A nanobody against the Rickettsia akari protein A1C_00165

The surface in question is a patch of beta strands and neighboring loops on A1C_00165, a UPF0301 protein from Rickettsia akari. The binder is a 125-residue nanobody. All structures here are modeled, so read every effect on binding as a prediction rather than a measurement.

Target sequence, possibly one domain of the protein: MGDKIFHNLSSKTLVATPHVITKGIYHKSLIYMLSHTEEGAIGLIFNRLVNHIDLKSFFKIKNDDITTPVMVPIYLGGPVEHEKGFFLHSSDYNKNLLLDFQNDLAVSSNLEISEDIAFGKGPKNSLFIVGYTAWKPGQLEEELERNLWLVMDCNKEFIFADNPEDKWHSALKHLGIDEIYFSAQIGNA

Starting nanobody: QVQLQESGGGLVQAGGSLRLSCAASGRTFSLYNMGWFRQAPGKEREFVAAITRDGGSTKYVDSVKGRFTISRDNSKNTVYLEMNSLKPEDTAVYYCGAVRAPGVLVLGPELYKYWGQGTQVTVSS

Co-folded model of the target and the binder:
């Protein structure tokens, strides 16, 4: 047993601080952590809404009897593999899950869930997220030491609330952080 | 850097029981989540059961709940699958898999890095 403890952040949410670059996809971002090991980490930004898409067209779901689009919001999870899609969703849906967080949240990344959602048989709550954020070995730990991220727990009600533009501010309130003070740490004081 | 070897398969009548073992060799077995998967002829490998590195959480596919139990003994570097009330539809090659523990249960076979060679389970009616 070593003298240091590895603090696994899977299932935690990272909250961008003012030390994160003020332009780009990480500015005021919230990242749900999927995986965190000594070999690196993977997470999904879940408050960066980029468009609405027809789910049937996106997954090329063929059905001659269906002419009505199934419009869903699409979120940008990070800069890696933009064509790779994930559903972060409630665990009432349990077919062929990729990850089970056992806090009523799961991740799926297959055609079956996309078809089930399009036809009204999917999970009660879901976010469709394309791309992901990845950290090299040691990178997330270094960023935490440099105060780029705060860490919080959030429940499914927070994650699935339809308020992506307000979520970062809501996370600060949850943490008890004064936004005016927080922002002044970067500006002229 | 984990090698896995399954054992304990065989022919059993419906309603019978088997205990599968998966012995791991290599360093740091306790850093890995373990899973059992099965593959019937002409079908894709499907999830059966998973257990976290410390044994604190388990998950089962619905068709085996109440009949199968996954467990692990980190002192022996071994994961087990106790299979009771076996049915002909349980007939398959059973594989154990290992993945570096991400802090959650991993159910997708595509995320598992290390696999055993498989052990045949045949349930006669």
């Amino acid at each position: 047993m070593g003298d240091k403890i590895f603090h696994n952040l899977s299932s935690k949410t990272l909250v961008a601080t003012p030390h994160v670059i003020t332009k780009g996809i990480y500015h005021k971002s919230l990242i749900y952590m999927l995986s965190h090991t000594e070999e690196g980490a993977i997470g999904l930004i879940f408050n960066r809404l980029v468009n609405h898409i027809d789910l049937k067209s996106f997954f090329k779901i063929k059905n001659d009897d269906i002419t009505t689009p199934v419009m869903v919001p699409i979120y940008l999870g990070g800069p890696v593999e933009h064509e790779k899609g994930f559903f972060l969703h409630s665990s009432d849906y349990n077919k062929n899950l990729l990850l089970d967080f056992q806090n009523d949240l799961a991740v799926s990344s297959n055609l079956e869930i996309s078809e089930d959602i399009a036809f009204g048989k999917g999970p009660k709550n879901s976010l469709f997220i394309v791309g992901y954020t990845a950290w090299k070995p040691g990178q997330l730990e270094e960023e935490l030491e440099r105060n780029l991220w705060l860490v919080m727990d959030c429940n499914k009600e927070f994650i699935f609330a339809d308020n992506p533009e307000d979520k970062w501010h809501s996370a600060l309130k949850h943490l008890g952080i004064d936004e005016i003070y927080f922002s002044a740490q970067i500006g002229n004081a | 850097q984990v090698q896995l070897q399954e054992s304990g398969g065989g022919l059993v009548q419906a309603g019978g029981s088997l205990r599968l073992s998966c012995a791991a060799s290599g360093r740091t077995f306790s850093l890995y989540n373990m899973g059992w998967f099965r593959q019937a002829p002409g079908k894709e490998r499907e999830f059966v059961a998973a257990i976290t590195r410390d044994g604190g959480s388990t998950k089962y596919v619905d068709s085996v709940k109440g009949r199968f139990t996954i467990s692990r003994d980190n002192s022996k570097n071994t994961v087990y699958l106790e299979m009771n009330s076996l049915k002909p539809e349980d007939t398959a090659v059973y594989y154990c898999g290992a993945v570096r523990a991400p802090g959650v249960l991993v159910l997708g076979p595509e995320l598992y890095k290390y696999w055993g060679q498989g052990t045949q389970v045949t349930v006669s009616s």

Residues are numbered sequentially along each chain, not by an antibody scheme. The patch takes in the target's Asn8 and Ser10, the stretch from Leu34 to Glu39, and much of Asn94 to Gln102. Every substitution is in the binder, and each step is compared with the best design so far. At the outset, the modeling cannot place the nanobody reliably on the target.

Step 1 is S57E/L105G, adding a negative charge to the binder's CDR2 loop and removing a greasy side chain from CDR3. Neither old residue has a known partner. Would this variant bind better or worse than the starting design?

Prediction: Worse. Its position on the target is also uncertain, so no contact explains the decline. The starting design stays.

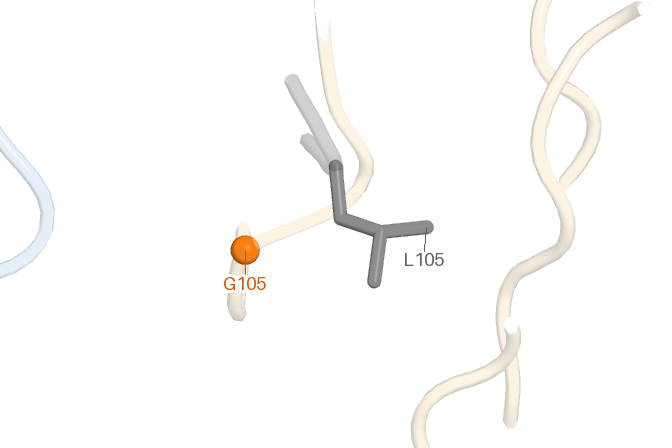
L105G, with the old binder laid onto the new pose, the old side chain gray and the new orange; target residues, blue in these close-ups, are too distant to be drawn here. The close-ups each come from a single predicted structure, whose polar contacts are dashed; the text counts only contacts that most of the models share.

Step 2, S57T/G103A, adds a methyl group at one CDR2 position and one CDR3 position, both without established contacts. How does the variant bind by comparison?

Prediction: More weakly, and it is set aside. No dependable binding mode emerges, and the two substitutions cannot be judged separately.

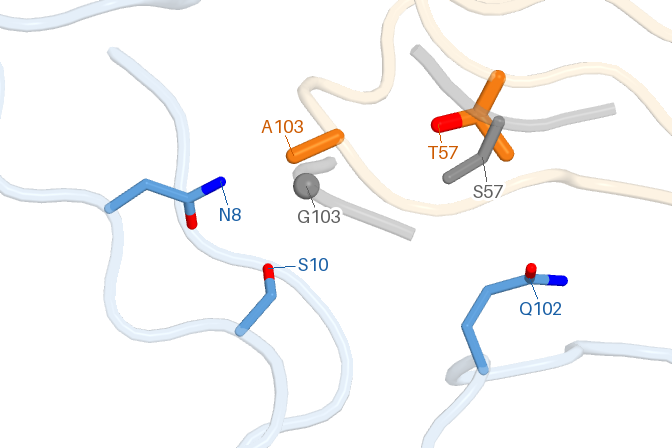
G103A and S57T, with the target's Asn8, Ser10 and Gln102.

Step 3, L111H, replaces a CDR3 leucine, whose partners are unknown, with a polar ring. What is the net effect on binding?

Prediction: A net loss, so Leu111 stays. Histidine is less hydrophobic than leucine, but with the complex unresolved, we cannot say whether that is the cause.

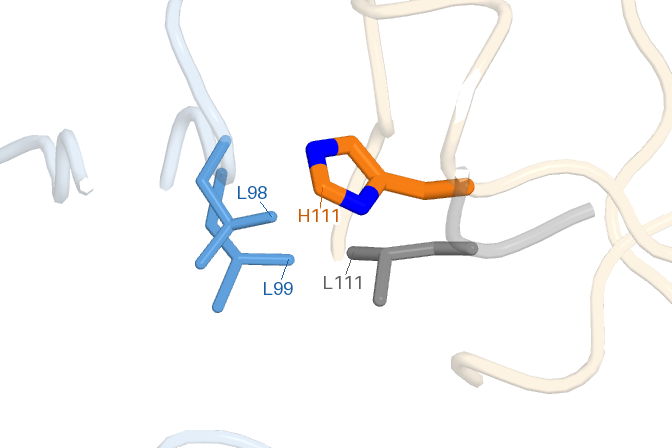
L111H, with the target's Leu98 and Leu99.

Step 4, R100G/L105Y, strips a positive side chain from CDR3 and adds an aromatic one further along. Neither old residue can be assigned a contact. What does this do to binding?

Prediction: It weakens binding, and neither substitution is kept. The placement remains too doubtful to suggest why.

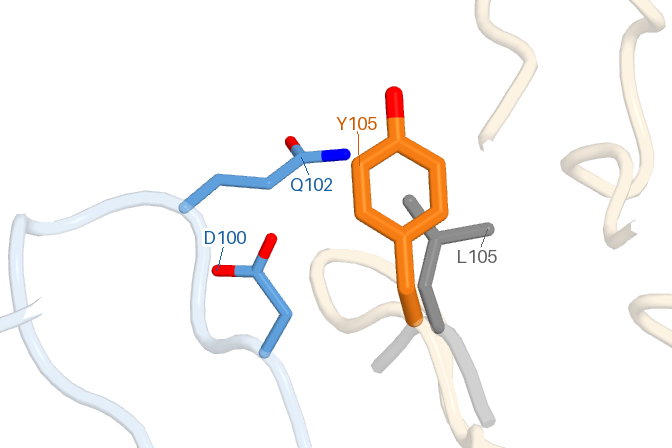
L105Y, with the target's Asp100 and Gln102.

Step 5, L107V, shortens a hydrophobic CDR3 side chain with no known partner. Is the result better, worse or a tie?

Prediction: Worse, so Leu107 stays. Valine has less reach and branches closer to the backbone, though there is no trustworthy interface in which to test either explanation.

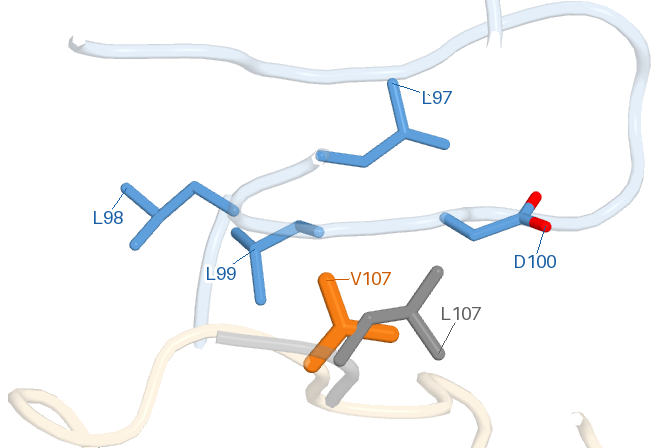
L107V, with the target's Leu97, Leu98, Leu99 and Asp100.

Step 6, G108L/E110V, puts hydrophobic side chains in place of a glycine and a glutamate in CDR3, whose contacts are undetermined. Would binding be better or worse?

Prediction: Worse, and the pair is dropped. The greasier loop finds no convincing place on the target, and the cause is unclear.

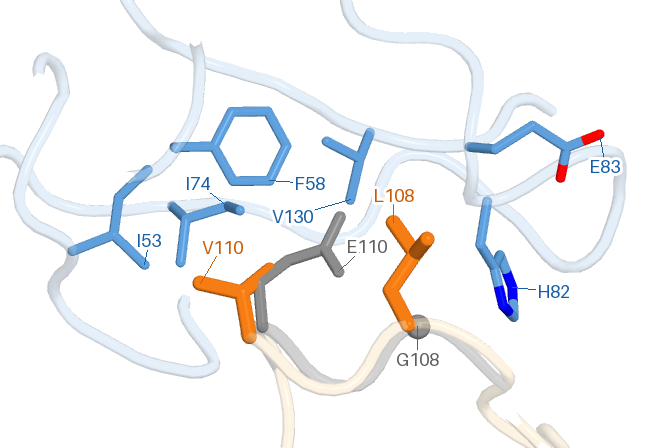
E110V and G108L, with the old binder laid onto the new pose and the target's Ile53, Phe58, Ile74, His82, Glu83 and Val130.

Step 7, V104F, enlarges a CDR3 valine, so far without an identified partner, to an aromatic ring. How does this variant compare?

Prediction: It binds more weakly, so Val104 stays. The model offers no reliable contacts to account for this.

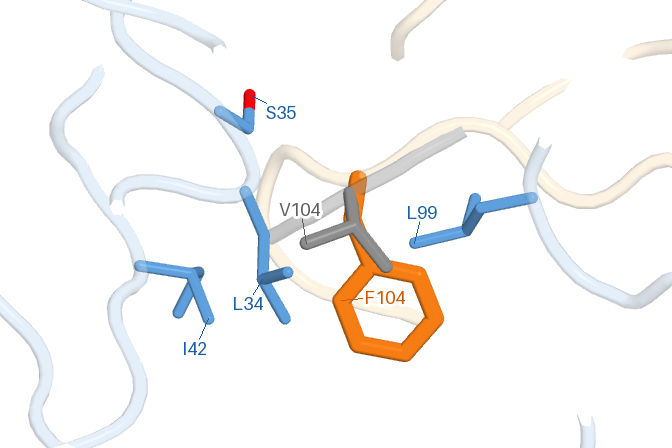
V104F, with the old binder laid onto the new pose and the target's Leu34, Ser35, Ile42 and Leu99.

Step 8, L107I/L111F, reshapes two CDR3 leucines while keeping both positions hydrophobic. What they touch is unknown. What is the net effect?

Prediction: A net loss, leaving the starting design in place. The binding mode is still unsettled, and either substitution could be responsible.

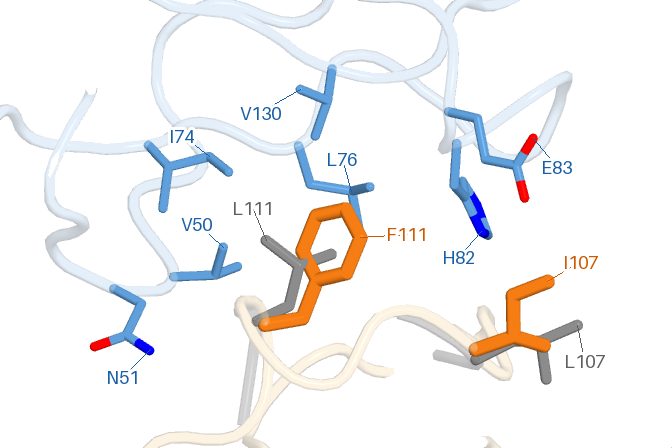
L111F and L107I, with the old binder laid onto the new pose and target residues including Val50, Ile74, Leu76 and Val130.

Step 9, A101Y, replaces a small CDR3 alanine, with no established contact, by a large phenolic ring. What does it do to binding?

Prediction: It strengthens binding, and the nanobody now has a credible position on the target. Tyr101 rests against the target's Leu34, Ser35 and Leu99. The ring plausibly covers hydrophobic surface that alanine cannot reach, helping to seat the loop. This becomes the best design so far.

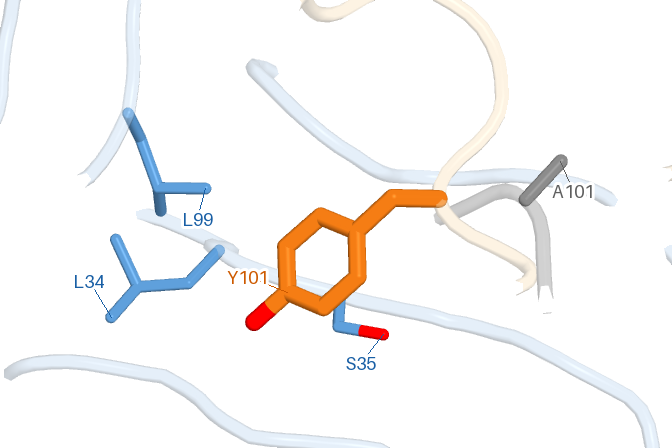
A101Y, with the target's Leu34, Ser35 and Leu99.

Step 10 is L105M/P109Q, both in CDR3. The binder's Leu105 forms a backbone-to-backbone hydrogen bond with the target's Asp100, while Pro109 has no lasting contact. Better, worse or a tie?

Prediction: Better, by a wide margin, and both are carried forward. Met105 keeps the backbone bond, and Gln109 finds no regular partner either. The contacts change elsewhere. The binder's Asp62 gains a hydrogen bond to the target's Asn94. The binder's Pro102 leaves the target's Asn8, settles against Ser35 and forms a backbone bond with His36. Meanwhile, the binder's Tyr101 loses touch with the target's Ser35 and Leu99. Removing a rigid proline or introducing a flexible methionine may let the loop fit better, but neither can be credited alone.

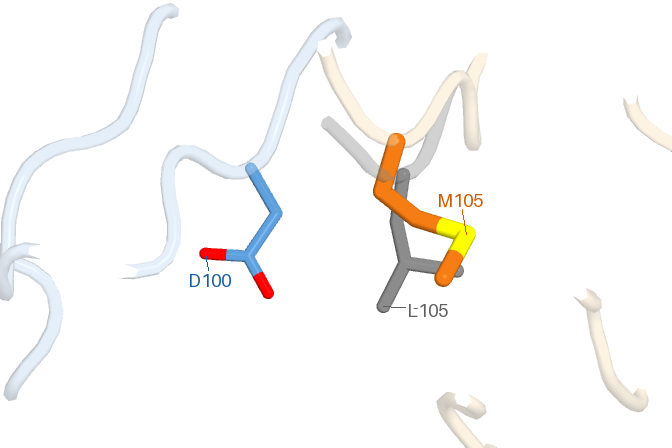
L105M, with the target's Asp100.

Step 11, R100K, exchanges one positive CDR3 side chain for another. The binder's Arg100 forms a salt bridge with the target's Glu38. Would the variant bind better or worse than the best design so far?

Prediction: Neither; about the same. Lys100 pairs with the target's Glu39 instead. With adjacent glutamates on offer, either positive side chain can apparently find a partner. Arginine is retained.

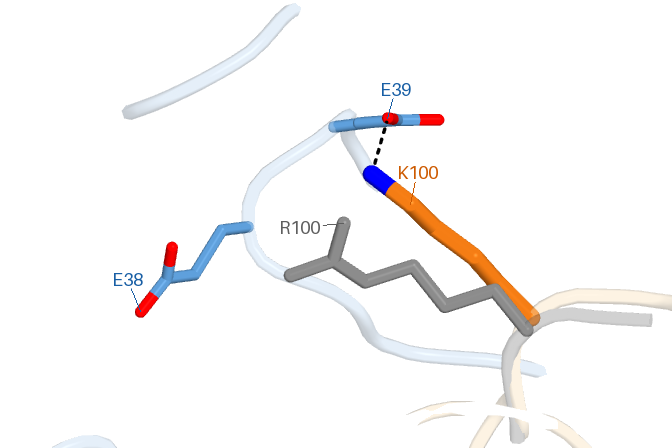
R100K, with the target's Glu38 and Glu39.

Step 12 is V104K/G108Y, both in CDR3. The binder's Val104 nestles against the target's Leu99, Asp100 and Phe101, and the binder's Gly108 makes a backbone-to-backbone hydrogen bond with the target's Leu98. How does the variant bind?

Prediction: Far more weakly, and it can no longer be placed reliably, so it is discarded. Lysine would bring charge into a largely hydrophobic contact, and tyrosine could crowd the backbone pairing. Either or both may matter. The earlier losses with V104F and G108L/E110V are consistent with limited room at these positions, without proving it.

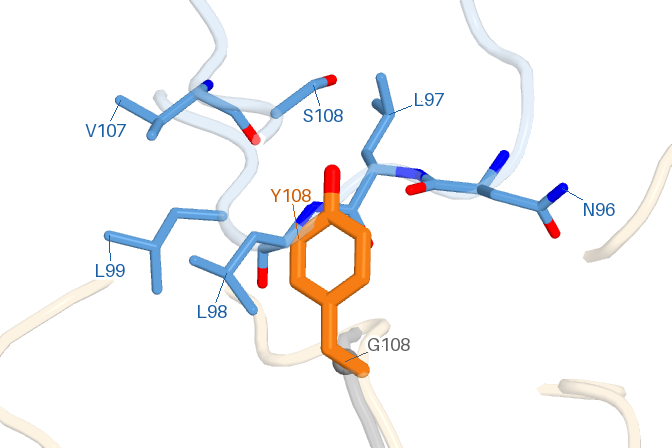
G108Y, with the variant laid onto the earlier design's pose and target residues including Leu97, Leu98 and Leu99.

Step 13, G103L, gives a CDR3 glycine a bulky side chain. The backbone of Gly103 hydrogen-bonds to the target's Ser10. What is the net effect?

Prediction: A large net loss, and the binding mode becomes uncertain. The loop may need glycine's small size or its unusual backbone angles to approach Ser10. Gly103 stays.

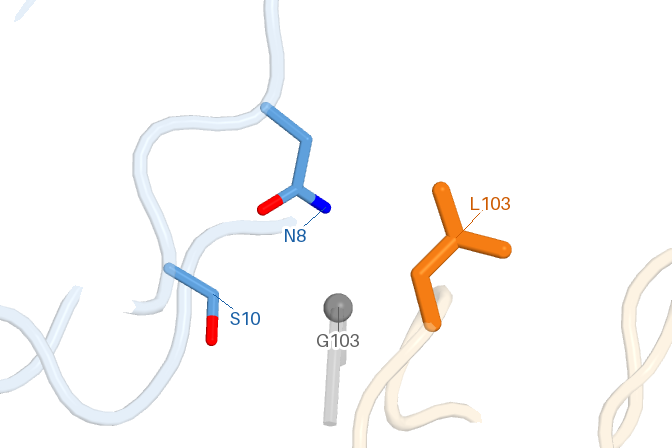
G103L, with the variant laid onto the earlier design's pose and the target's Asn8 and Ser10.

Step 14, K59Y, replaces a CDR2 lysine with an uncharged aromatic residue. The binder's Lys59 forms a salt bridge with the target's Asp100. What does this do to binding?

Prediction: It weakens binding greatly. Tyr59 only grazes the target's Asn94, Leu97 and Asp100. In CDR3, Pro102 loses its hold on the target's Ser35 and His36, and Leu107 loses contact with the target's Asp100, although Tyr101 regains the target's Ser35. The charge pair probably helps position the whole binder, so its loss is felt in another loop. Lys59 stays.

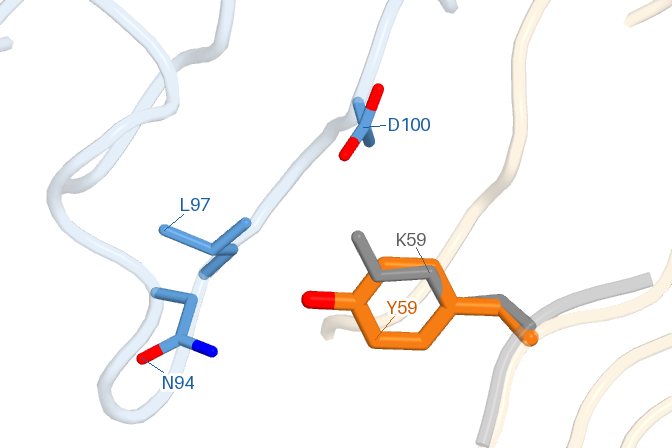
K59Y, with the target's Asn94, Leu97 and Asp100.

Step 15 is N33L/P102S. The binder's Asn33, in CDR1, has no consistent target contact. Its Pro102, in CDR3, lies against the target's Ser35 and shares a backbone hydrogen bond with His36. Better, worse or a tie?

Prediction: Better, and both are carried forward. Ser102 preserves those interactions and adds a backbone hydrogen bond to the target's Asn8, while the binder's Val104 and Leu107 stop resting against the target's Asp100. Serine has the backbone NH and the flexibility that proline lacks, which may help. Leu33 makes no steady contact, but it could influence loop shape, so the credit remains undivided.

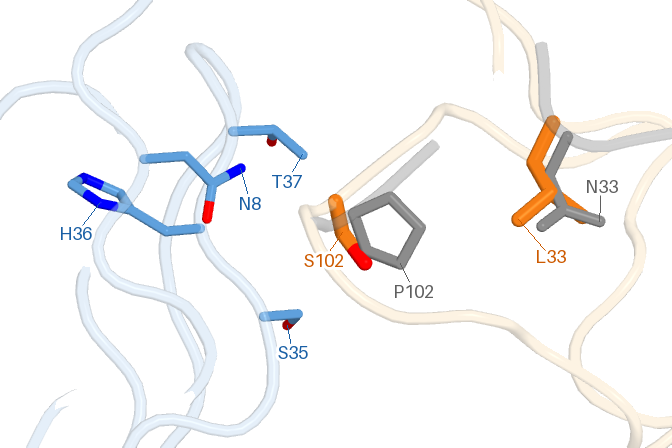
P102S and N33L, with the target's Asn8, Ser35, His36 and Thr37.

Step 16, G103P, puts a rigid ring at the CDR3 glycine whose backbone bonds to the target's Ser10. Would this variant bind better or worse?

Prediction: Far worse, with no dependable placement, so it is not kept. Proline removes the backbone NH and restricts the chain. Alanine, tried alongside S57T, and leucine also fared poorly here, suggesting that this position needs glycine's compactness or freedom.

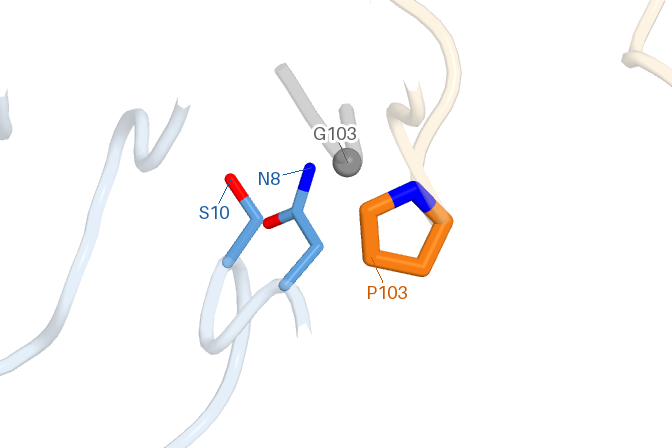
G103P, with the target's Asn8 and Ser10.

The best design overall comes from step 15 and carries N33L/A101Y/P102S/L105M/P109Q. It is predicted to bind far better than the starting nanobody, with a confidently modeled interface.

Final nanobody: QVQLQESGGGLVQAGGSLRLSCAASGRTFSLYLMGWFRQAPGKEREFVAAITRDGGSTKYVDSVKGRFTISRDNSKNTVYLEMNSLKPEDTAVYYCGAVRYSGVMVLGQELYKYWGQGTQVTVSS

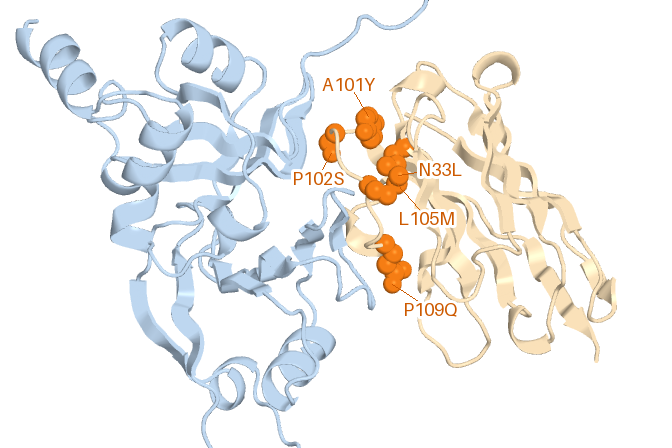
The whole final complex, with the target pale blue, the binder pale orange and the side chains that differ from the start as orange spheres.

What does this target want from a binder? The predictions favor a CDR3 that pairs its backbone with the target's. The binder's Ser102 bonds this way with the target's His36, Met105 with Asp100, and both Leu107 and Gly108 with Leu98. Further backbone hydrogen bonds link binder positions 102 and 103 to the target's Asn8 and Ser10, respectively.

Around that pairing, the predictions favor moderately sized hydrophobic side chains. The binder's Val104 meets the target's Leu99 and Phe101, Val106 meets Leu99, Leu107 meets Leu97, and Leu111, together with Glu110, covers Leu98. Tyrosine at binder position 101 first gives the model a credible complex, although it is not among the final interface contacts.

The target's acidic residues favor positive partners: the binder's Lys59 for Asp100, and its Arg100 for Glu38 and Glu39, where lysine does about as well in the version tested. Hydrogen bonds from the binder's Ser57 and Thr58 to the target's Gln102, and from its Asp62 to Asn94, complete the modeled interface.

The predictions argue most clearly against replacing the binder's Gly103, trading its Lys59 for tyrosine, or combining charge at position 104 with bulk at 108.